# Refining a helical minibinder against a transcriptional regulator

The target was a transcriptional regulator, or possibly one domain of it.

Target sequence: MQQPHKKALTNRLRRIEGQVGGVLNMVEQDRYCVDILMQISAVKSALDGVATEILSTHANGCVRKAVQEDGGEEAIEELLRVVRRMIR

The site was a largely helical surface, where hydrophobic side chains such as the target's Val63, Ile76, Leu80 and Val83 lay among charged ones such as Glu73, Glu77 and Arg84. A 91-residue minibinder met it with two helices.

Starting binder: SEEEEEEEEGEEGEEEEEEEEEEAEERIEEITDSAMAQMLQIRRDFKESEGRNDPEEKEQVEEELREIFKEIIERVAEVREEFREEEERRQ

Folding the sequences together gives this model.
């Protein structure tokens, strides 16, 4: 993973870590279950954003390999396989 | 106890989610198969071109592939959002 993106990703993940801690606190305080579920949904959405950013960074390397290397077809194939695996 | 109750409710809801999840997976597979064919064709045309060793043309093809991939991510995200909205309607 490239260094400039590492700092930004770490900051995003730390924010999400705080959000998960918030979910834990809501459970410990017996908060209304729908409120807890909505917060979990927000955490899932935030994680999807991080995954998309990581995938985009990976894609830059794959695209470079596809253009500059003789065996670059596999880089394209791997990239799209990863996109498929990001669905459940 | 909790597993039995979750299993009973999960069976009914899980069956409906499983059918829509399969539909979403098929749409995503079609989107990614189409993208794969397009990107591989662009690469193939470039590697067979006279500009394949030209740094400026390499950068242009890289940008073209990058833009296609960006579009595919957006289309896949739309399918996933539609699936999530269907789930919320059932709750």
């Amino acid at each position: 993973m490239q260094q400039p993106h590492k700092k930004a990703l770490t900051n995003r993940l730390r924010r999400i870590e705080g959000q998960v801690g918030g979910v834990l606190n809501m459970v410990e305080q017996d908060r209304y279950c729908v409120d807890i579920l909505m917060q979990i949904s927000a955490v899932k959405s935030a994680l999807d954003g991080v995954a998309t950013e990581i995938l985009s960074t990976h894609a830059n390397g794959c695209v470079r390999k596809a253009v500059q290397e003789d065996g670059g077809e596999e880089a394209i194939e791997e990239l799209l396989r990863v996109v498929r695996r990001m669905i459940r | 106890s909790e597993e039995e109750e979750e299993e009973e409710e999960g069976e009914e809801g899980e069956e409906e989610e499983e059918e829509e999840e399969e539909e979403a997976e098929e749409r995503i597979e079609e989107i990614t198969d189409s993208a794969m064919a397009q990107m591989l064709q662009i690469r193939r045309d470039f590697k067979e071109s006279e500009g394949r060793n030209d740094p400026e043309e390499k950068e242009q093809v890289e940008e073209e592939l990058r833009e296609i991939f960006k579009e595919i991510i957006e289309r896949v995200a739309e399918v996933r959002e539609e699936f999530r909205e269907e789930e919320e309607r059932r709750q």

All structures and changes in binding came from computation, not from experiment. Each design was built on the best one so far, the incumbent, and compared with it. Mutations always refer to the binder.

## 1. Position 36

Glutamate in place of Met36 improved predicted binding. Methionine, on the first helix, had rested against the target's Glu77 and Leu80. Glutamate kept those contacts and added a salt bridge to the target's Arg84, which probably outweighed the cost of approaching the like-charged Glu77. This design became the incumbent.

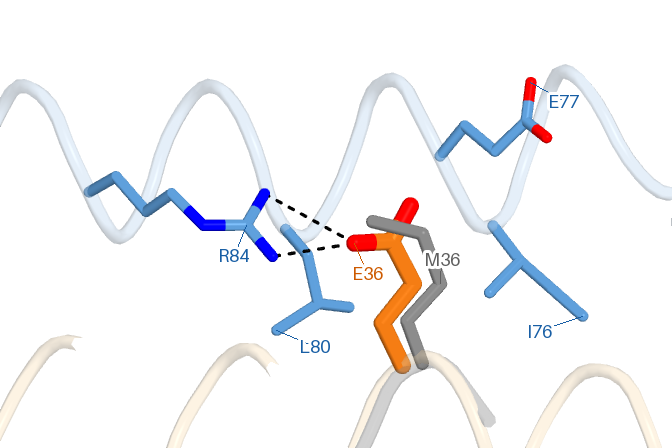
Glutamate (orange) in place of Met36 (gray), with the target's Ile76, Glu77, Leu80 and Arg84 in blue. Only one of the repeated predictions is pictured each time, with dashes for its possible hydrogen bonds; the description keeps to bonds found in a majority of the models.

## 2. Positions 36, 39, 65 and 66

With isoleucine in place of Glu36, leucine in place of Met39, and lysines in place of Leu65 and Arg66, predicted binding was greatly reduced. The complex could not be modelled reliably. Isoleucine could not renew the salt bridge to the target's Arg84, and Lys65 put a charge where leucine had touched the target's Val63. Either may have contributed.

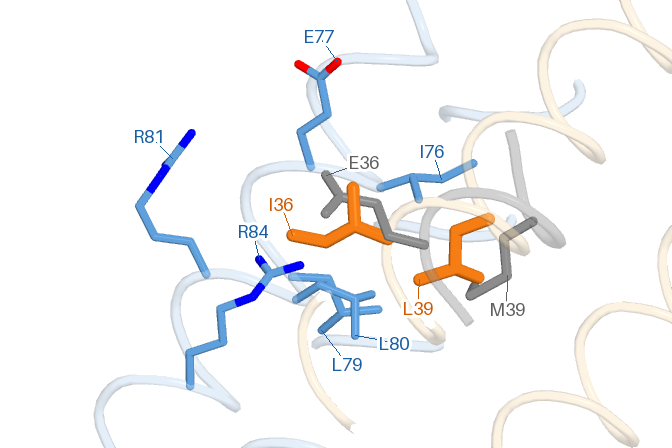
Isoleucine in place of Glu36 and leucine in place of Met39, overlaid on the incumbent's pose near the target's Ile76, Leu80 and Arg84.

## 3. Positions 36, 43 and 47

Aspartate in place of Glu36, with threonines in place of Arg43 and Lys47, made a far poorer predicted binder. No dependable arrangement emerged. Arg43 had paired with the target's Glu73, and both it and Lys47 had hydrogen-bonded to target backbone. All three replacements were shorter and may have fallen short of their partners.

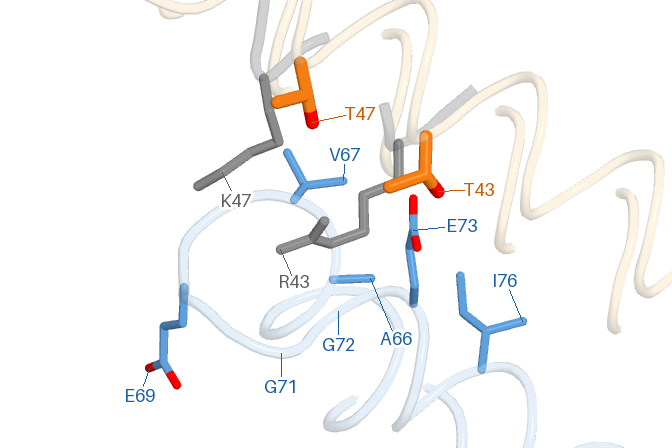
Threonines in place of Arg43 and Lys47, with the target's Ala66, Val67, Glu69 and Glu73.

## 4. Position 70

Asparagine in place of Lys70 left predicted binding essentially unchanged. Neither side chain, on the second helix, made lasting contact with the target, so there was apparently little to gain or lose. The incumbent stayed.

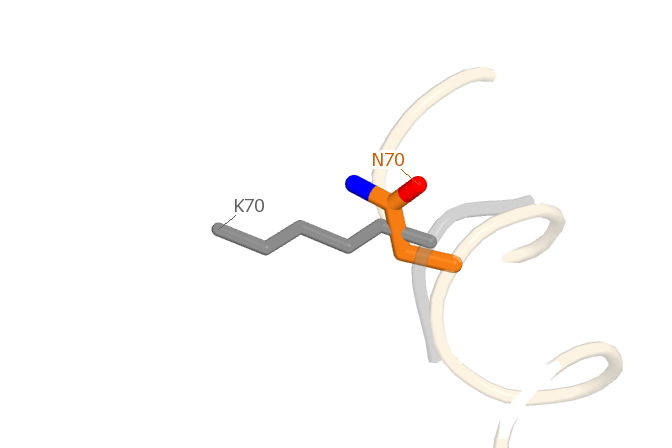
Asparagine in place of Lys70, with no target residue near enough to draw.

## 5. Positions 36, 40, 47 and 80

This design had leucine in place of Glu36, valine in place of Leu40, glycine in place of Lys47 and lysine in place of Arg80, and was predicted to bind far worse. Its placement was uncertain. The mutations removed the charge facing the target's Arg84, shortened a side chain beside the target's Ile76 and introduced helix-weakening glycine, so no single cause stood out.

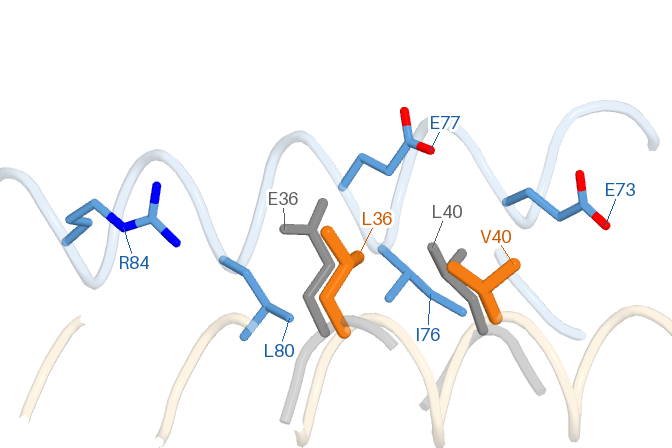
Leucine in place of Glu36 and valine in place of Leu40, with the target's Glu73, Ile76, Leu80 and Arg84.

## 6. Positions 47, 62, 65 and 80

Asparagine in place of Lys47, aspartate in place of Glu62, glutamine in place of Leu65 and tryptophan in place of Arg80 sharply reduced predicted binding. There was no trustworthy complex to inspect. Glu62 and Leu65 had both leaned on the target's Val63, which shorter or more polar replacements might cover poorly. Arg80's hydrogen bond to the backbone of the target's Met86 was also at risk.

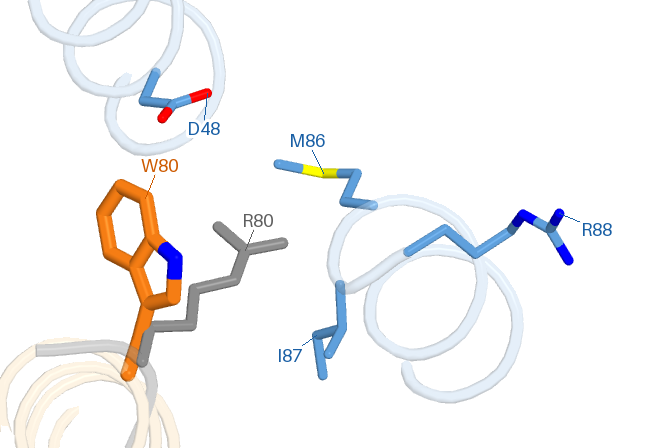
Tryptophan in place of Arg80, overlaid on the incumbent's pose near the target's Asp48, Met86 and Ile87.

## 7. Positions 40, 43 and 46

With lysine in place of Leu40, methionine in place of Arg43 and valine in place of Phe46, the design was a much poorer predicted binder. Lys40 gained a salt bridge to the target's Glu77 but left Ile76. Met43 still touched the target's Ala66 and Ile76, without arginine's backbone hydrogen bonds or pairing with Glu73. Val46 no longer reached the target's Val67. The new charge pair apparently could not repay these losses.

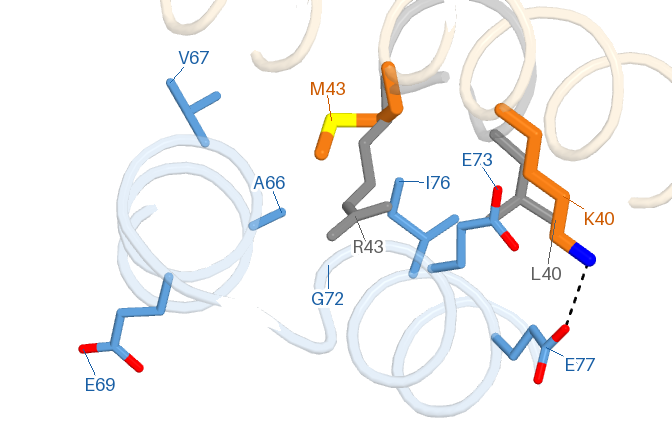
Methionine in place of Arg43 and lysine in place of Leu40, with the target's Ala66, Glu73, Ile76 and Glu77.

## 8. Positions 33, 36, 46 and 69

Lysine in place of Asp33, glycine in place of Glu36, methionine in place of Phe46 and proline in place of Phe69 greatly reduced predicted binding. The model did not settle on a binding mode. The acids paired with the target's Arg84 were gone, one exchanged for a like charge. Proline, which lacks a backbone amide hydrogen, may also have disrupted the second helix.

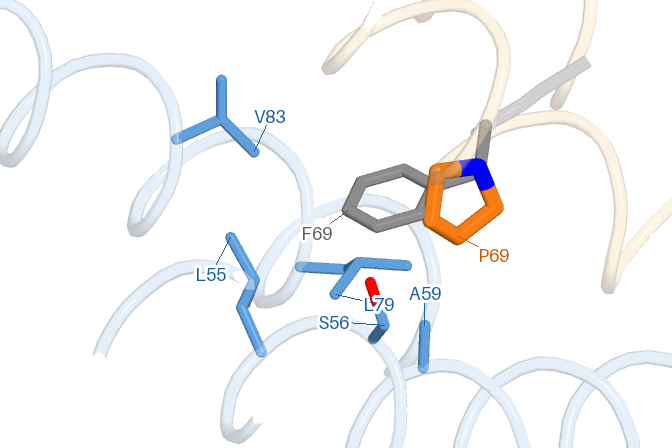
Proline in place of Phe69, overlaid on the incumbent's pose near the target's Leu55, Ala59, Leu79 and Val83.

## 9. Positions 33, 36 and 69

A design with asparagine in place of Asp33, leucine in place of Glu36 and aspartate in place of Phe69 was predicted to bind much worse. Its position on the target was unresolved. It neutralized the partners of the target's Arg84 and put a charge where phenylalanine had met the target's Leu55, Ala59, Leu79 and Val83. Burying a carboxylate among such residues is usually costly.

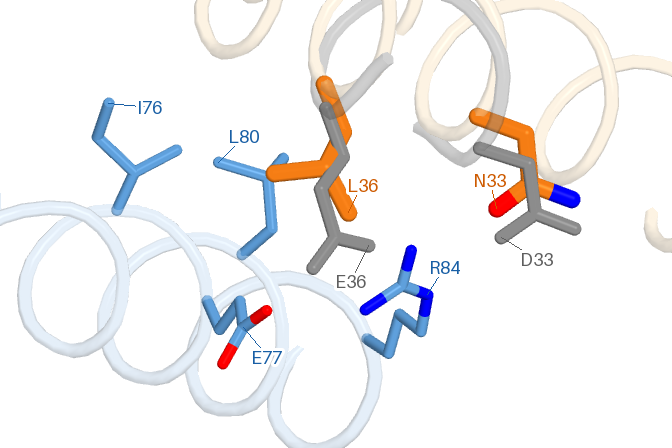
Leucine in place of Glu36 and asparagine in place of Asp33, overlaid on the incumbent's pose near the target's Leu80 and Arg84.

## 10. Positions 17, 25, 28 and 43

Isoleucine in place of Glu17, glutamine in place of Glu25, methionine in place of Ile28 and tyrosine in place of Arg43 gave a better predicted binder. Tyr43 lay against the target's Gly72, Glu73 and Ile76 and hydrogen-bonded to the Gly72 backbone. It gave up the salt bridge to Glu73, but the binder's Arg44 formed one instead.

Met28 kept the contact with the target's Ile87, Gln25 only grazed the target, and Ile17 stayed clear. A ring with a polar tip plausibly suited the partly hydrophobic surface at position 43, although its effect was not isolated. All four mutations entered the incumbent.

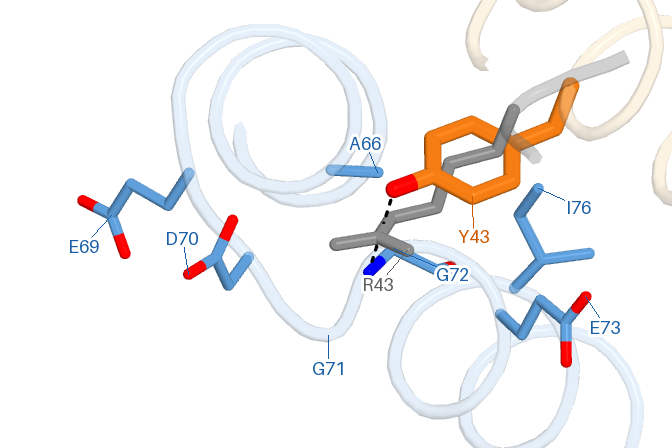
Tyrosine in place of Arg43, with the target's Gly72, Glu73 and Ile76.

## 11. Positions 32, 62 and 84

Predicted binding was reduced with alanine in place of Thr32, aspartate in place of Glu62 and glutamate in place of Arg84. Ala32 lost touch with the target's Leu80 and Val83. Asp62 paired with the target's Arg64 but abandoned Val63, Val67 and Gln68. The binder's Arg84 had bonded to the target's Ser45 and Asp48, whereas glutamate made no lasting contact, perhaps repelled by Asp48.

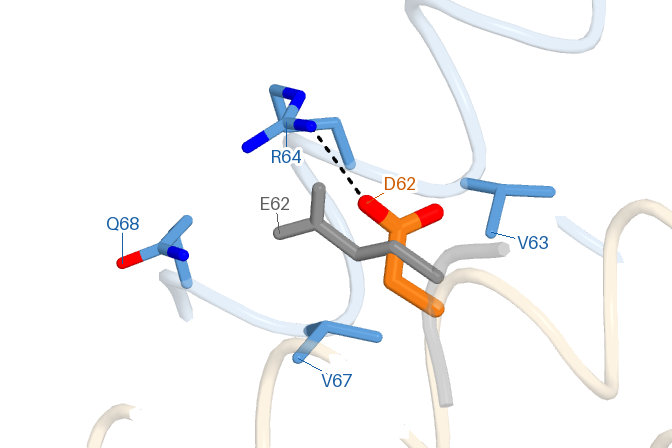
Aspartate in place of Glu62, with the target's Val63, Arg64, Val67 and Gln68.

## 12. Positions 65, 77, 84 and 88

Serine in place of Leu65, valine in place of Ala77, glycine in place of Arg84 and glutamine in place of Glu88 produced a far poorer predicted binder. No reliable complex was found. Serine offered little to the target's Val63, and glycine had no side chain for the target's Ser45 and Asp48, so the second helix may have loosened at separate points.

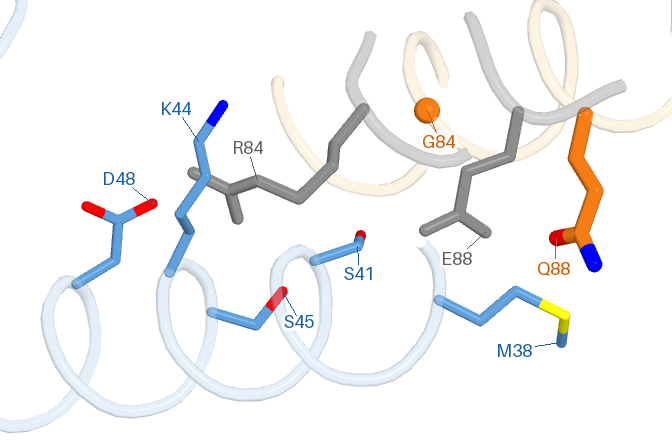
Glycine in place of Arg84 and glutamine in place of Glu88, with the target's Ser41, Lys44, Ser45 and Asp48.

## 13. Position 32

With aspartate in place of Thr32, the design was predicted to bind worse. Asp32 formed a salt bridge to the target's Arg84 and touched Ile87, but the binder's Glu36 lost its own bridge to that arginine. Threonine's contacts with the target's Leu80 and Val83 also vanished. The extra acid seems to have competed for an occupied partner while sacrificing nonpolar contact.

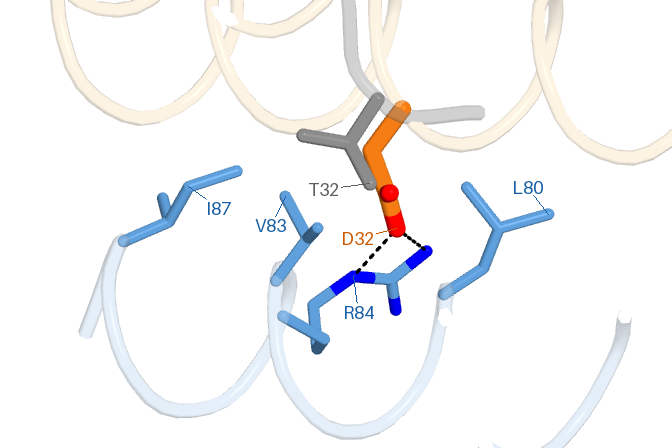
Aspartate in place of Thr32, with the target's Leu80, Val83, Arg84 and Ile87.

## 14. Position 44

Tyrosine in place of Arg44 made no appreciable difference to predicted binding. Both side chains lay against the target's Glu73, arginine with a salt bridge and tyrosine with a hydrogen bond. A neutral donor apparently served about as well as a charge. The incumbent kept Arg44.

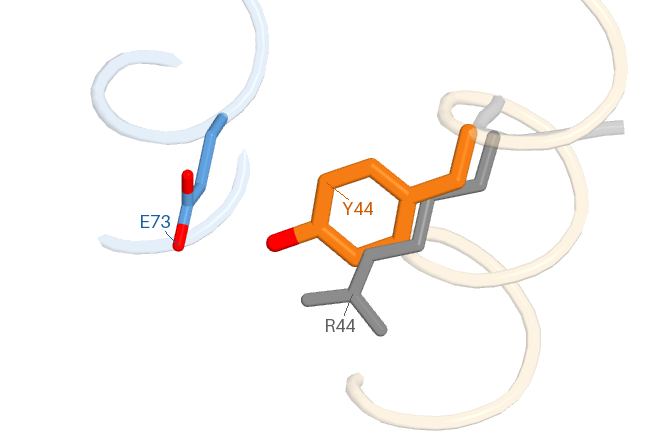
Tyrosine in place of Arg44, with the target's Glu73.

## 15. Position 69

Valine in place of Phe69 left predicted binding about the same. Valine retained the target's Ala59 and Leu79 but lost Leu55, Leu80 and Val83. The binder's Met39 and Ile73 picked up Leu80 and Leu55, respectively, and its Glu29 paired with the target's Arg88, which may have compensated. Phe69 stayed.

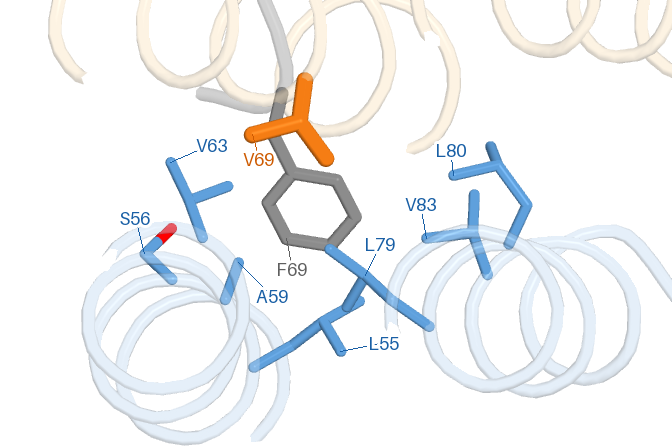
Valine in place of Phe69, with the target's Leu55, Ala59, Leu79, Leu80 and Val83.

## 16. Positions 25, 66 and 72

Threonine in place of Gln25, leucine in place of Arg66 and methionine in place of Ile72 improved predicted binding. Arg66 had touched the target's Asn60 while sitting near the like-charged Arg64. Leucine removed that pairing and fitted against the target's Ala59, Asn60 and Val63. Met72 reached the target's Val83, which isoleucine had not, while Thr25 remained marginal.

The binder's Lys70 also gained a hydrogen bond to the target's Asn60, though its Lys47 lost a salt bridge to the target's Asp70. More hydrophobic contact and less repulsion were plausible explanations, and the three mutations were carried forward together.

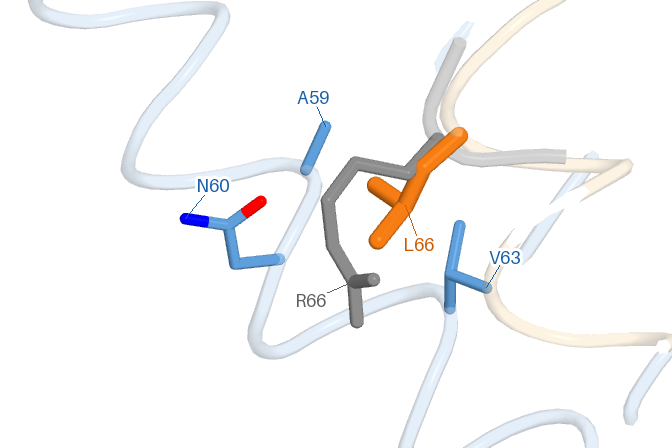
Leucine in place of Arg66, with the target's Ala59, Asn60 and Val63.

## 17. Positions 29, 32 and 84

Aspartate in place of Glu29, valine in place of Thr32 and lysine in place of Arg84 yielded a poorer predicted binder. Asp29 gained a salt bridge to the target's Arg88, and Val32 preserved threonine's contacts. Lys84, despite its positive charge, lost the hold on the target's Ser41, Lys44, Ser45 and Asp48. This suggested, without isolating it, a role for arginine's reach and broad hydrogen-bonding head.

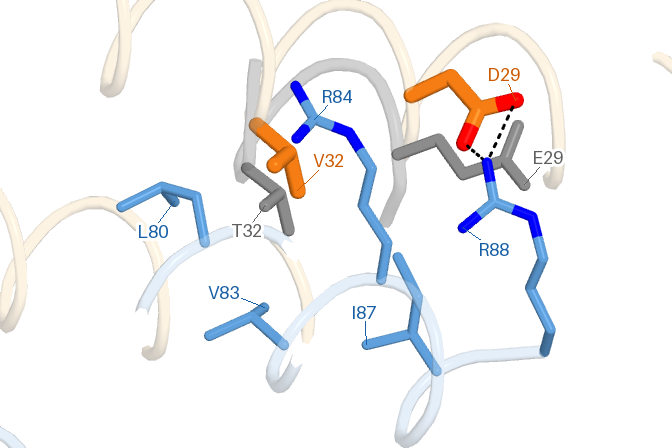
Valine in place of Thr32 and aspartate in place of Glu29, with the target's Leu80, Arg84 and Arg88.

## 18. Position 69

Isoleucine in place of Phe69 reduced predicted binding. It kept the target's Ala59 and Leu79 and added Val63, but lost Leu80 and Val83. The binder's Leu66 also slipped from Ala59, and Lys70 from Asn60. Smaller size alone was an inadequate explanation, since valine had been tolerated in an earlier incumbent, and the contacts did not clearly account for the difference.

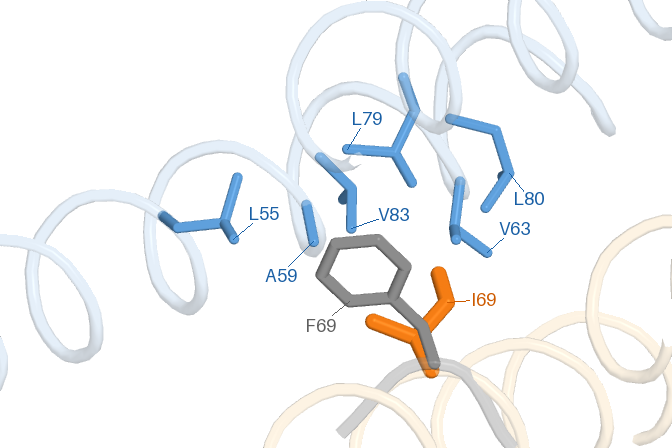
Isoleucine in place of Phe69, with the target's Ala59, Val63, Leu79, Leu80 and Val83.

## What the target wants

Design 16 was the best overall, with a confidently modelled interface and far better predicted binding than the start. It carried Ile17, Thr25, Met28, Glu36, Tyr43, Leu66 and Met72.

Final binder: SEEEEEEEEGEEGEEEIEEEEEEATERMEEITDSAEAQMLQIYRDFKESEGRNDPEEKEQVEEELLEIFKEMIERVAEVREEFREEEERRQ

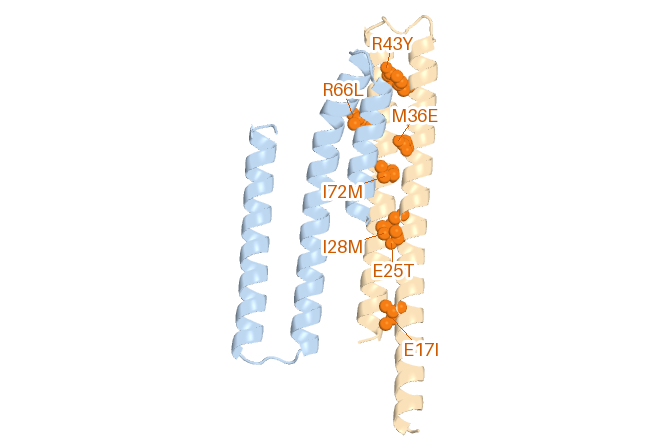
The final complex, with the target in pale blue, the binder in pale orange and the side chains that differ from the start as orange spheres.

On the first helix, the predictions favored acids at 33 and 36 facing the target's Arg84, with Glu36 the only gain traced to a single mutation. They also favored uncharged Thr32 beside the target's Leu80, hydrophobic Met39 and Leu40 on Ile76, Phe46 on Val67, and Tyr43 by Gly72. Position 44 accepted either arginine or tyrosine as a donor to the target's Glu73.

On the second helix, they favored hydrophobic Leu65, Leu66, Phe69 and Met72 across the target's Ala59, Val63, Leu79 and Val83. Long polar side chains flanked these: Glu62 reaching the target's Gln68, and Arg84 reaching its Ser45 and Asp48. Most of these preferences rested on grouped mutations and modelled contacts.

The predictions argued against an extra acid at 32, isoleucine at 69 and, less directly, stripping the acids from 33 and 36, shortening Glu62, replacing the binder's Arg84, or putting glycine or proline into the helices. A new salt bridge did not improve predicted binding in the designs that gave up established packing along with it.